Biochemist: The target is immunity protein Imm1 from Stackebrandtia albiflava: MSFTVDAYFTGDTPVMVGAPEAMDALVETLTHQGVENRIAALYVRERPLNAVGVPDHEMYVAVDPRTGSGALRYMADGAWYSSGESVDRHSELWFCYMGEGTRFPGDSAVPLDTVRQAAREFLTSGGERPTNVRWQTSGI

The starting nanobody, numbered sequentially, is: EVQLVESGGGLVQTGDSLRLSCAASGSLSGSYFAAWFRQAPGKQRELVARVYGGGTIHYADFAKVRFTISRDTAKQTVYLQMSSLRPEDTAVYYCAVYRMGTLYWGQGTQVTVSS

Predicted structure:
Amino acid sequence: MSFTVDAYFTGDTPVMVGAPEAMDALVETLTHQGVENRIAALYVRERPLNAVGVPDHEMYVAVDPRTGSGALRYMADGAWYSSGESVDRHSELWFCYMGEGTRFPGDSAVPLDTVRQAAREFLTSGGERPTNVRWQTSGI
Amino acid sequence: EVQLVESGGGLVQTGDSLRLSCAASGSLSGSYFAAWFRQAPGKQRELVARVYGGGTIHYADFAKVRFTISRDTAKQTVYLQMSSLRPEDTAVYYCAVYRMGTLYWGQGTQVTVSS
Repeated sequence: MSFTVDAYFTGDTPVMVGAPEAMDALVETLTHQGVENRIAALYVRERPLNAVGVPDHEMYVAVDPRTGSGALRYMADGAWYSSGESVDRHSELWFCYMGEGTRFPGDSAVPLDTVRQAAREFLTSGGERPTNVRWQTSGI
Repeated sequence: EVQLVESGGGLVQTGDSLRLSCAASGSLSGSYFAAWFRQAPGKQRELVARVYGGGTIHYADFAKVRFTISRDTAKQTVYLQMSSLRPEDTAVYYCAVYRMGTLYWGQGTQVTVSS
């Protein structure tokens, strides 16, 4: 394995993840957080910043252990959300990132195991958009 | 949401030191990085330095020796200590923070270095 993910979900210091098993452990840790910390923001350390000085990629993994589900946002040249089938796209899901409510499309919920598999693929691919997920655009 | 206000700019002489401060109104927790950029008249904005969560720092080549970036999370403040200033350092200096997919900018503070 040649990639390192920095994961932000609590505090100022990221958790460093270098192996698929460590990514599974990260997602498990996230499911045990309070409701104020239900999103991890993931960055591959080895990828450069783009020409305007921001990451050329990022992924949010959101978890809802109460329902056994979660949601994903992937950003590179565009923004994509996971696409599930259970609710109207125009409603909203909310997850907190370090106390800040973050809006996801109402139809973005996927099984938690889908979130785990996507996080592992993000690590092993070096930050590419996971292929086990059906994706939708943010509308812009 | 993060709002940023820079301070500490001014007119100084070649060789002087100056400390810029950037106060954040909002949380710096969970920011991927905080940074200083600068823009001289007629030139493109360029990175000066950035500091990541966890403390890793990157400096532009011109800044490596003379400038120091730091972050005080308890005070929600980012600093740029500049020393041995030169006329070519004259620019508007901007604080920036990248958090949750958004790059936030301050309005900038002018630094003018006279010969």

Structural biologist: All the structures and outcomes here are model predictions, unverified by measurement.

Biochemist: Does the binder attach better after Y32F/F33R/G54A?

Structural biologist: No, it is predicted to attach far less well, with no reliable pose. Originally, Y32 and F33 in CDR1 rest on target Y8, Y43, P55 and V54, while G54 in CDR2 hydrogen-bonds to target D12. Arginine may suit the nonpolar V54 poorly, but no mutation is isolated.

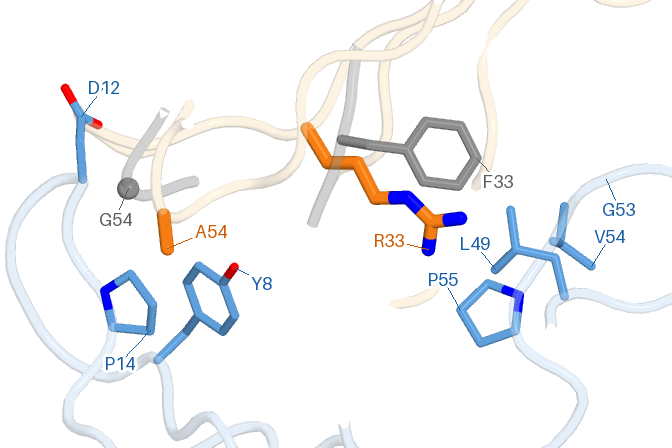
F33R/G54A on the parent's pose near target Y8, D12 and V54, with old side chains gray, new ones orange and target residues blue. In every panel, a dashed line is a polar contact in that particular model; the text follows the consensus of the predictions, so the two can differ.

Biochemist: Following Y52F, how does binding compare with the parent sequence?

Structural biologist: It is predicted to be better, so we keep F52. The tyrosine only grazes target L49, whereas phenylalanine packs against it, and binder R50 gains a hydrogen bond to target G53's backbone. Dropping the hydroxyl probably suits the greasy leucine.

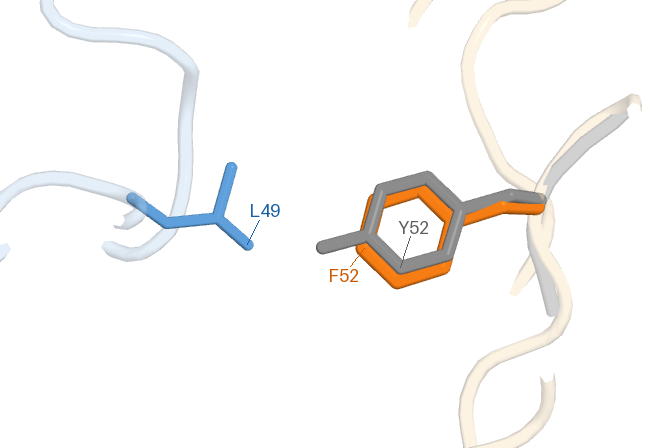
Y52F beside target L49.

Biochemist: Does F33Y/G53Y/R99E damage binding?

Structural biologist: It does; predicted binding suffers badly, and no dependable pose emerges. In the parent, F33 skims target L49, binder G53 bonds through its backbone to target Y8, and R99 forms a salt bridge with target E100. Charge reversal there could cause repulsion, though the added bulk elsewhere may matter too.

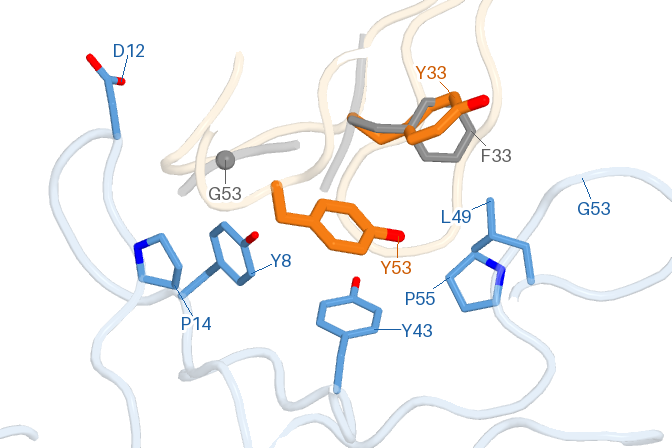
G53Y/F33Y on the parent's pose near target Y8 and L49.

Biochemist: What happens to binding with S29G/S31A/R99W?

Structural biologist: It likely goes up, making this the parent sequence. G29 gives up serine's hydrogen bond to target D12, and A31 remains marginal. In CDR3, W99 trades the salt bridge for packing on target E100, still contacting Y97, while binder F33 settles onto target L49. Broader packing may outweigh the lost polar bonds.

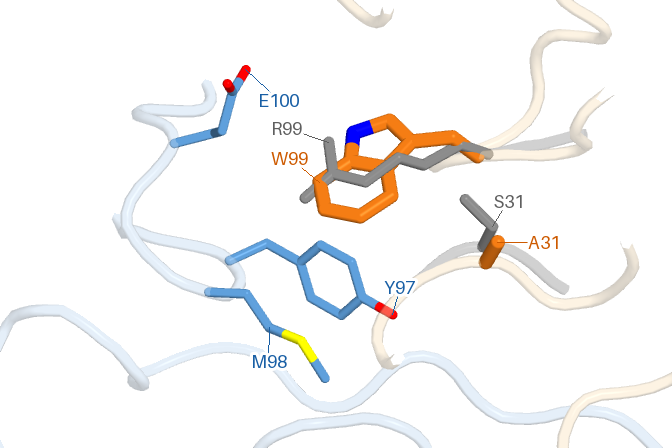
R99W/S31A near target Y97, M98 and E100.

Biochemist: Is G29M likely to gain or lose affinity?

Structural biologist: Likely to lose it. Methionine packs on target G11 and M98, which glycine only brushes, but framework R71 loses its hydrogen bond to target D12's backbone. Extra contact apparently disturbs the fit nearby.

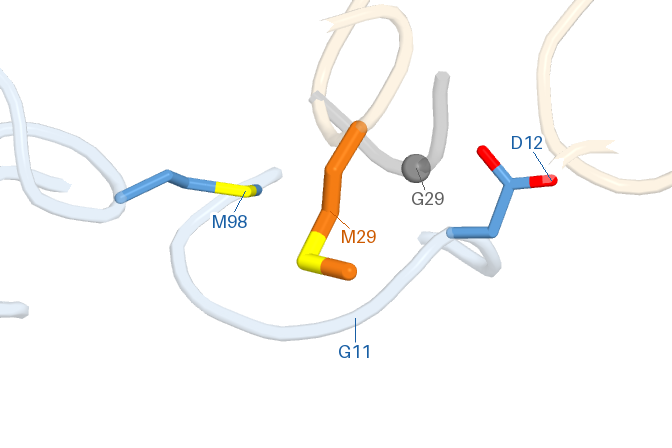
G29M near target G11, D12 and M98.

Biochemist: Does the binder attach better after Y98H?

Structural biologist: No, modelled attachment is far weaker, without a trustworthy pose. Binder Y98 lies against target Y43, V54, P55 and E58, and hydrogen-bonds to E58. The smaller, more polar histidine probably cannot do both jobs.

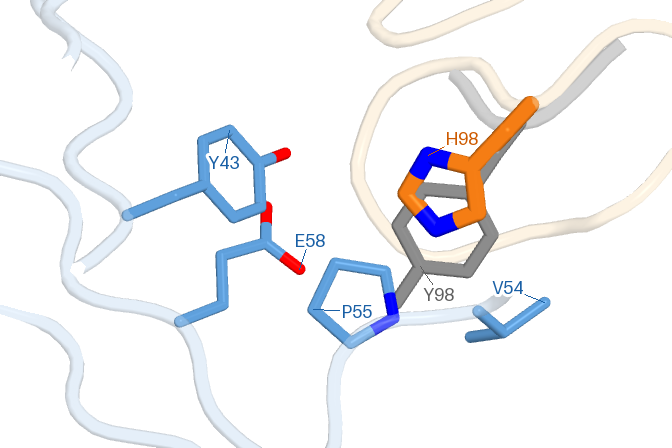
Y98H among target Y43, V54, P55 and E58.

Biochemist: How does G29A/G53N/Y98F compare with the parent sequence?

Structural biologist: It is predicted to bind far worse, with its placement uncertain. F98 lacks the hydroxyl to bond with target E58, and both glycines gain side chains, one near target D12, the other at Y8. Any of these could be responsible.

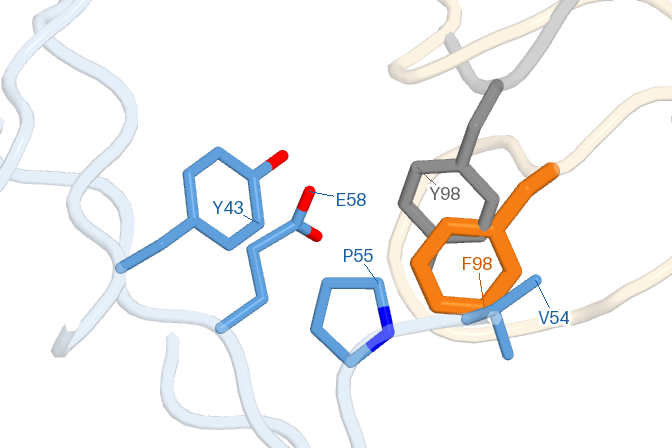
Y98F near target Y43, V54, P55 and E58.

Biochemist: Is G30W/W99Y/M100I damaging to binding?

Structural biologist: It is, severely, in the model, which finds no convincing pose. The parent's G30, W99 and M100 all touch target Y97, and M100 also meets target Y60. Bulky tryptophan or branched isoleucine might crowd this patch.

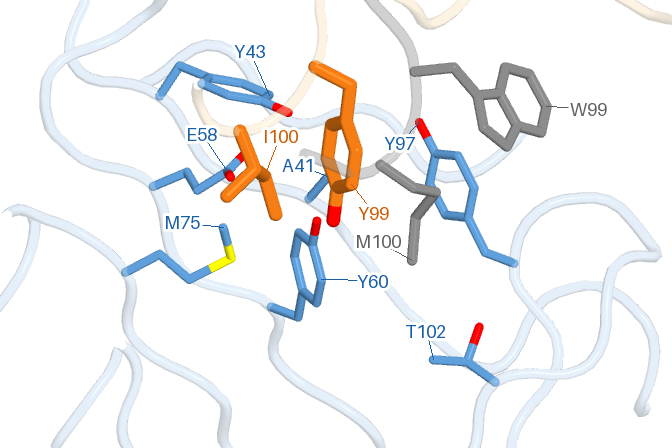
M100I/W99Y on the parent's pose near target Y60 and Y97.

Biochemist: What does S27T/G54S/W99Y do to binding?

Structural biologist: It likely goes up, and all three carry forward. T27 packs on target M98, which serine merely skims. Y99 keeps a ring against target Y97 and adds a hydrogen bond to E100, while S54, like glycine, touches the target only lightly. The extra methyl and the tyrosine hydroxyl plausibly help, but their shares are unknown.

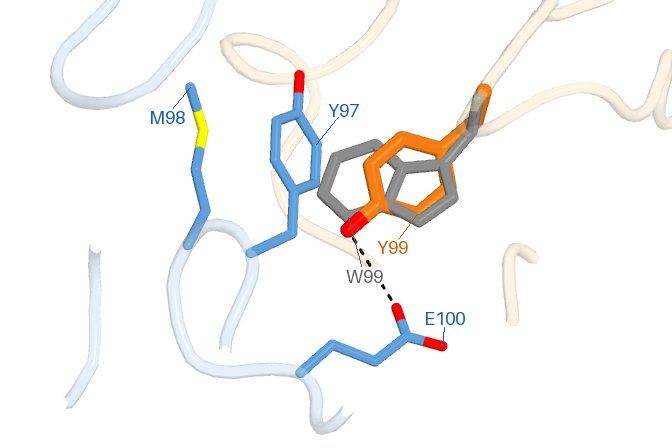
W99Y beside target Y97, M98 and E100.

Biochemist: Should G29L/G30A/S54F gain or lose affinity?

Structural biologist: It is expected to lose a great deal. The larger side chains add packing: L29 on target G11 and D12, A30 on Y97 and M98, F54 on D6 and R45. Yet binder Y32 and G53 lose their backbone bonds to target Y8, and binder Y98 stops packing on target E58. The bulk seems to displace more valuable contacts.

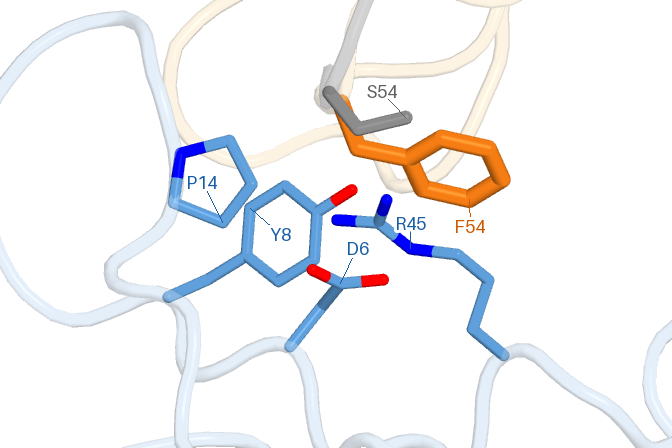
S54F near target D6, Y8, P14 and R45.

Biochemist: Does G30K make the binder attach better?

Structural biologist: No, it is predicted to attach less well. Lysine keeps glycine's backbone bond to target Y97, packs on M98 and forms a salt bridge with E100. However, binder E1, T27 and Y98 lose contacts with target E100, M98 and Y43, respectively, suggesting that it intrudes on its neighbours.

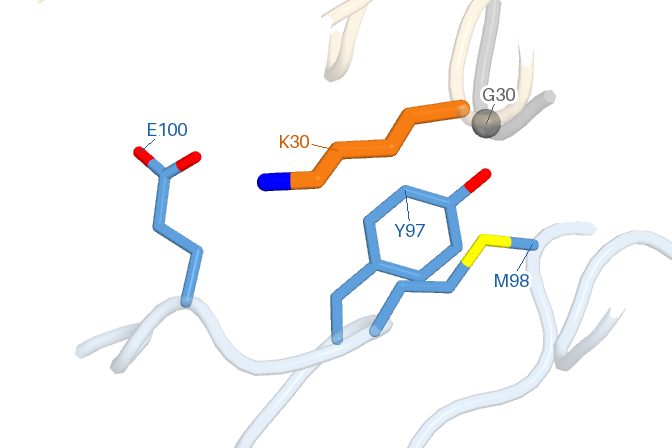
G30K beside target Y97, M98 and E100.

Biochemist: Following G29D/S54T/Y99F, how does binding compare?

Structural biologist: It is computed to be far worse than the parent's, with no credible pose. D29 would bring negative charge near target D12, and F99 cannot make tyrosine's hydrogen bond to target E100. T54 adds branching near target Y8. Their effects cannot be separated.

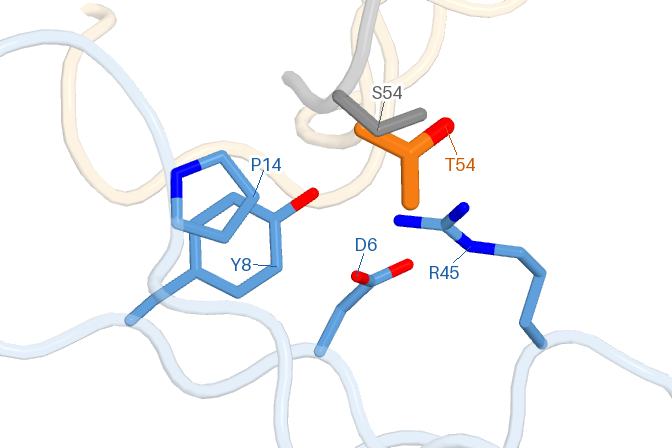
S54T on the parent's pose near target D6, Y8, P14 and R45.

Biochemist: Does T27S/L28I/A34M harm binding?

Structural biologist: It does; predicted binding suffers greatly. Residue 27 moves from target M98 to E100, I28 just reaches target D12, and residue 34 still has no steady contact. New hydrogen bonds appear, but those from binder E1, Y32 and R71 disappear. CDR1 may be reshaped, though the contacts don't explain so large a drop.

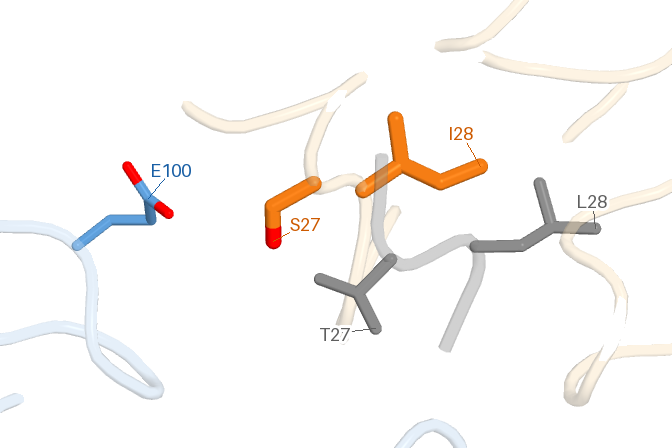
T27S/L28I near target E100, with the old binder laid onto the new pose.

Biochemist: What happens to binding in the G30E variant?

Structural biologist: It likely falls sharply. Glutamate retains the backbone bond to target Y97 and packs on M98, but the pose shifts, and binder T27 and Y98 lose packing on target M98 and E58. Since lysine also hurts, size is probably a problem, perhaps compounded here by repulsion from target E100.

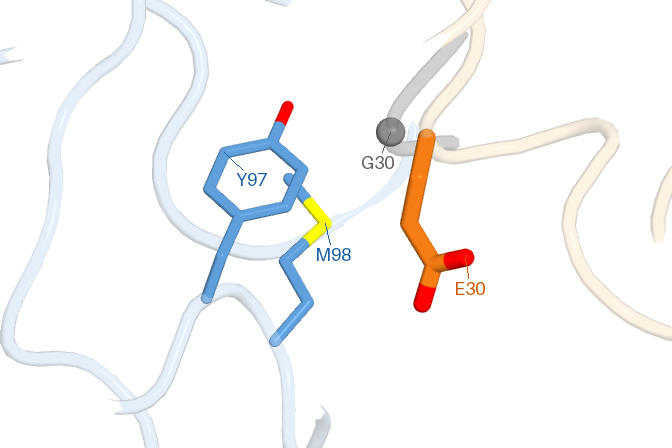
G30E beside target Y97 and M98.

Biochemist: Would Y32W/F52L/L103K gain or lose affinity?

Structural biologist: It would likely lose heavily, and no pose is reliable. Y32 normally nestles against target Y8, Y43 and P55, where tryptophan may be too large. L52 removes a ring from target L49, and K103 replaces leucine's nonpolar contact with target V54 by a charge. Each is a plausible cause.

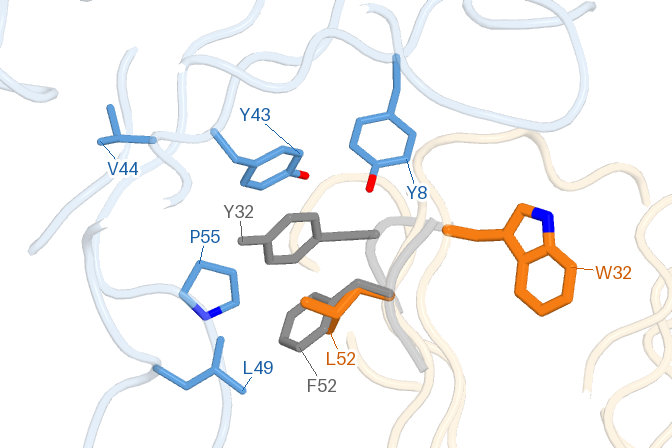
Y32W/F52L on the parent's pose near target Y8, Y43, L49 and P55.

Biochemist: After G29I, does the binder attach better?

Structural biologist: No, predicted attachment weakens. Isoleucine only grazes target G11 and M98, while binder E1, T27 and Y98 lose contacts with target E100, M98 and Y43. Together with methionine's result, this suggests the loop needs glycine's smallness or flexibility.

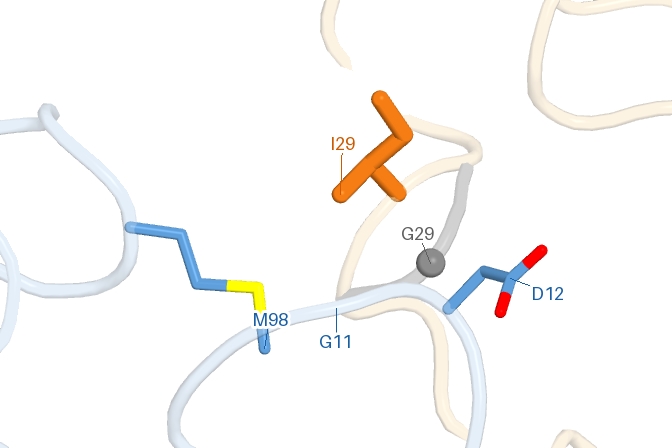
G29I near target G11, D12 and M98.

Biochemist: How does Y32I/Y98F/Y99T compare with the parent sequence?

Structural biologist: It is predicted to bind far worse. I32 loses target P55 and the backbone bond to Y8. F98 retains most packing but loses target E58, and T99 scarcely reaches target Y97, with no bond to E100. Contacts gained elsewhere apparently cannot replace what the tyrosines supply together.

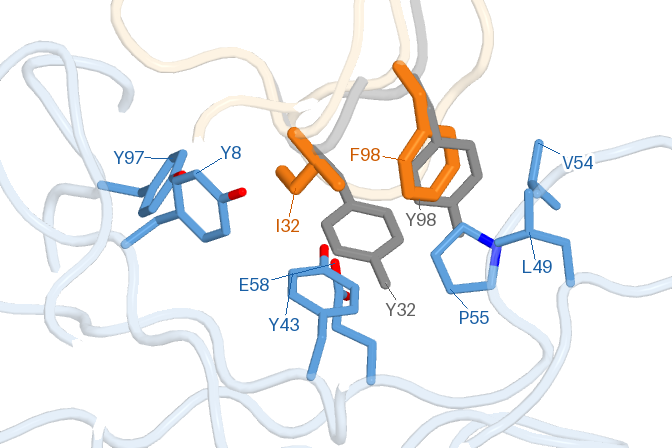
Y98F/Y32I near target Y8, Y43, P55 and E58.

Biochemist: Which design is best overall?

Structural biologist: The one carrying S27T/S29G/S31A/Y52F/G54S/R99Y, with a confidently modelled interface and far better predicted binding than the start: EVQLVESGGGLVQTGDSLRLSCAASGTLGGAYFAAWFRQAPGKQRELVARVFGSGTIHYADFAKVRFTISRDTAKQTVYLQMSSLRPEDTAVYYCAVYYMGTLYWGQGTQVTVSS

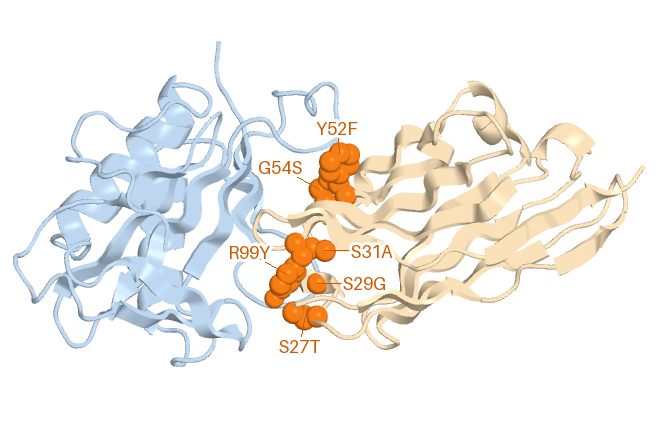
The final complex, with the target pale blue, the binder pale orange and side chains differing from the start as orange spheres.

Biochemist: What does this target want from a binder?

Structural biologist: The predictions favor tyrosines at binder 32, 98 and 99: rings to cover target Y8, Y43, P55 and Y97, with hydroxyls at 98 and 99 for target E58 and E100. They favor nonpolar F33 and F52 on target L49, L103 on V54, M100 on Y60 and Y97, and T27 on M98. Binder G30, Y32, G53, M100 and G101 supply backbone hydrogen bonds, while framework R71 and T73 hold target D12.

The clearest preferences, from single mutations, are phenylalanine over tyrosine at 52, tyrosine over histidine at 98, and glycine at 29 and 30. Avoid bulk at those glycines, especially glutamate at 30, because added contacts there tend to cost established ones.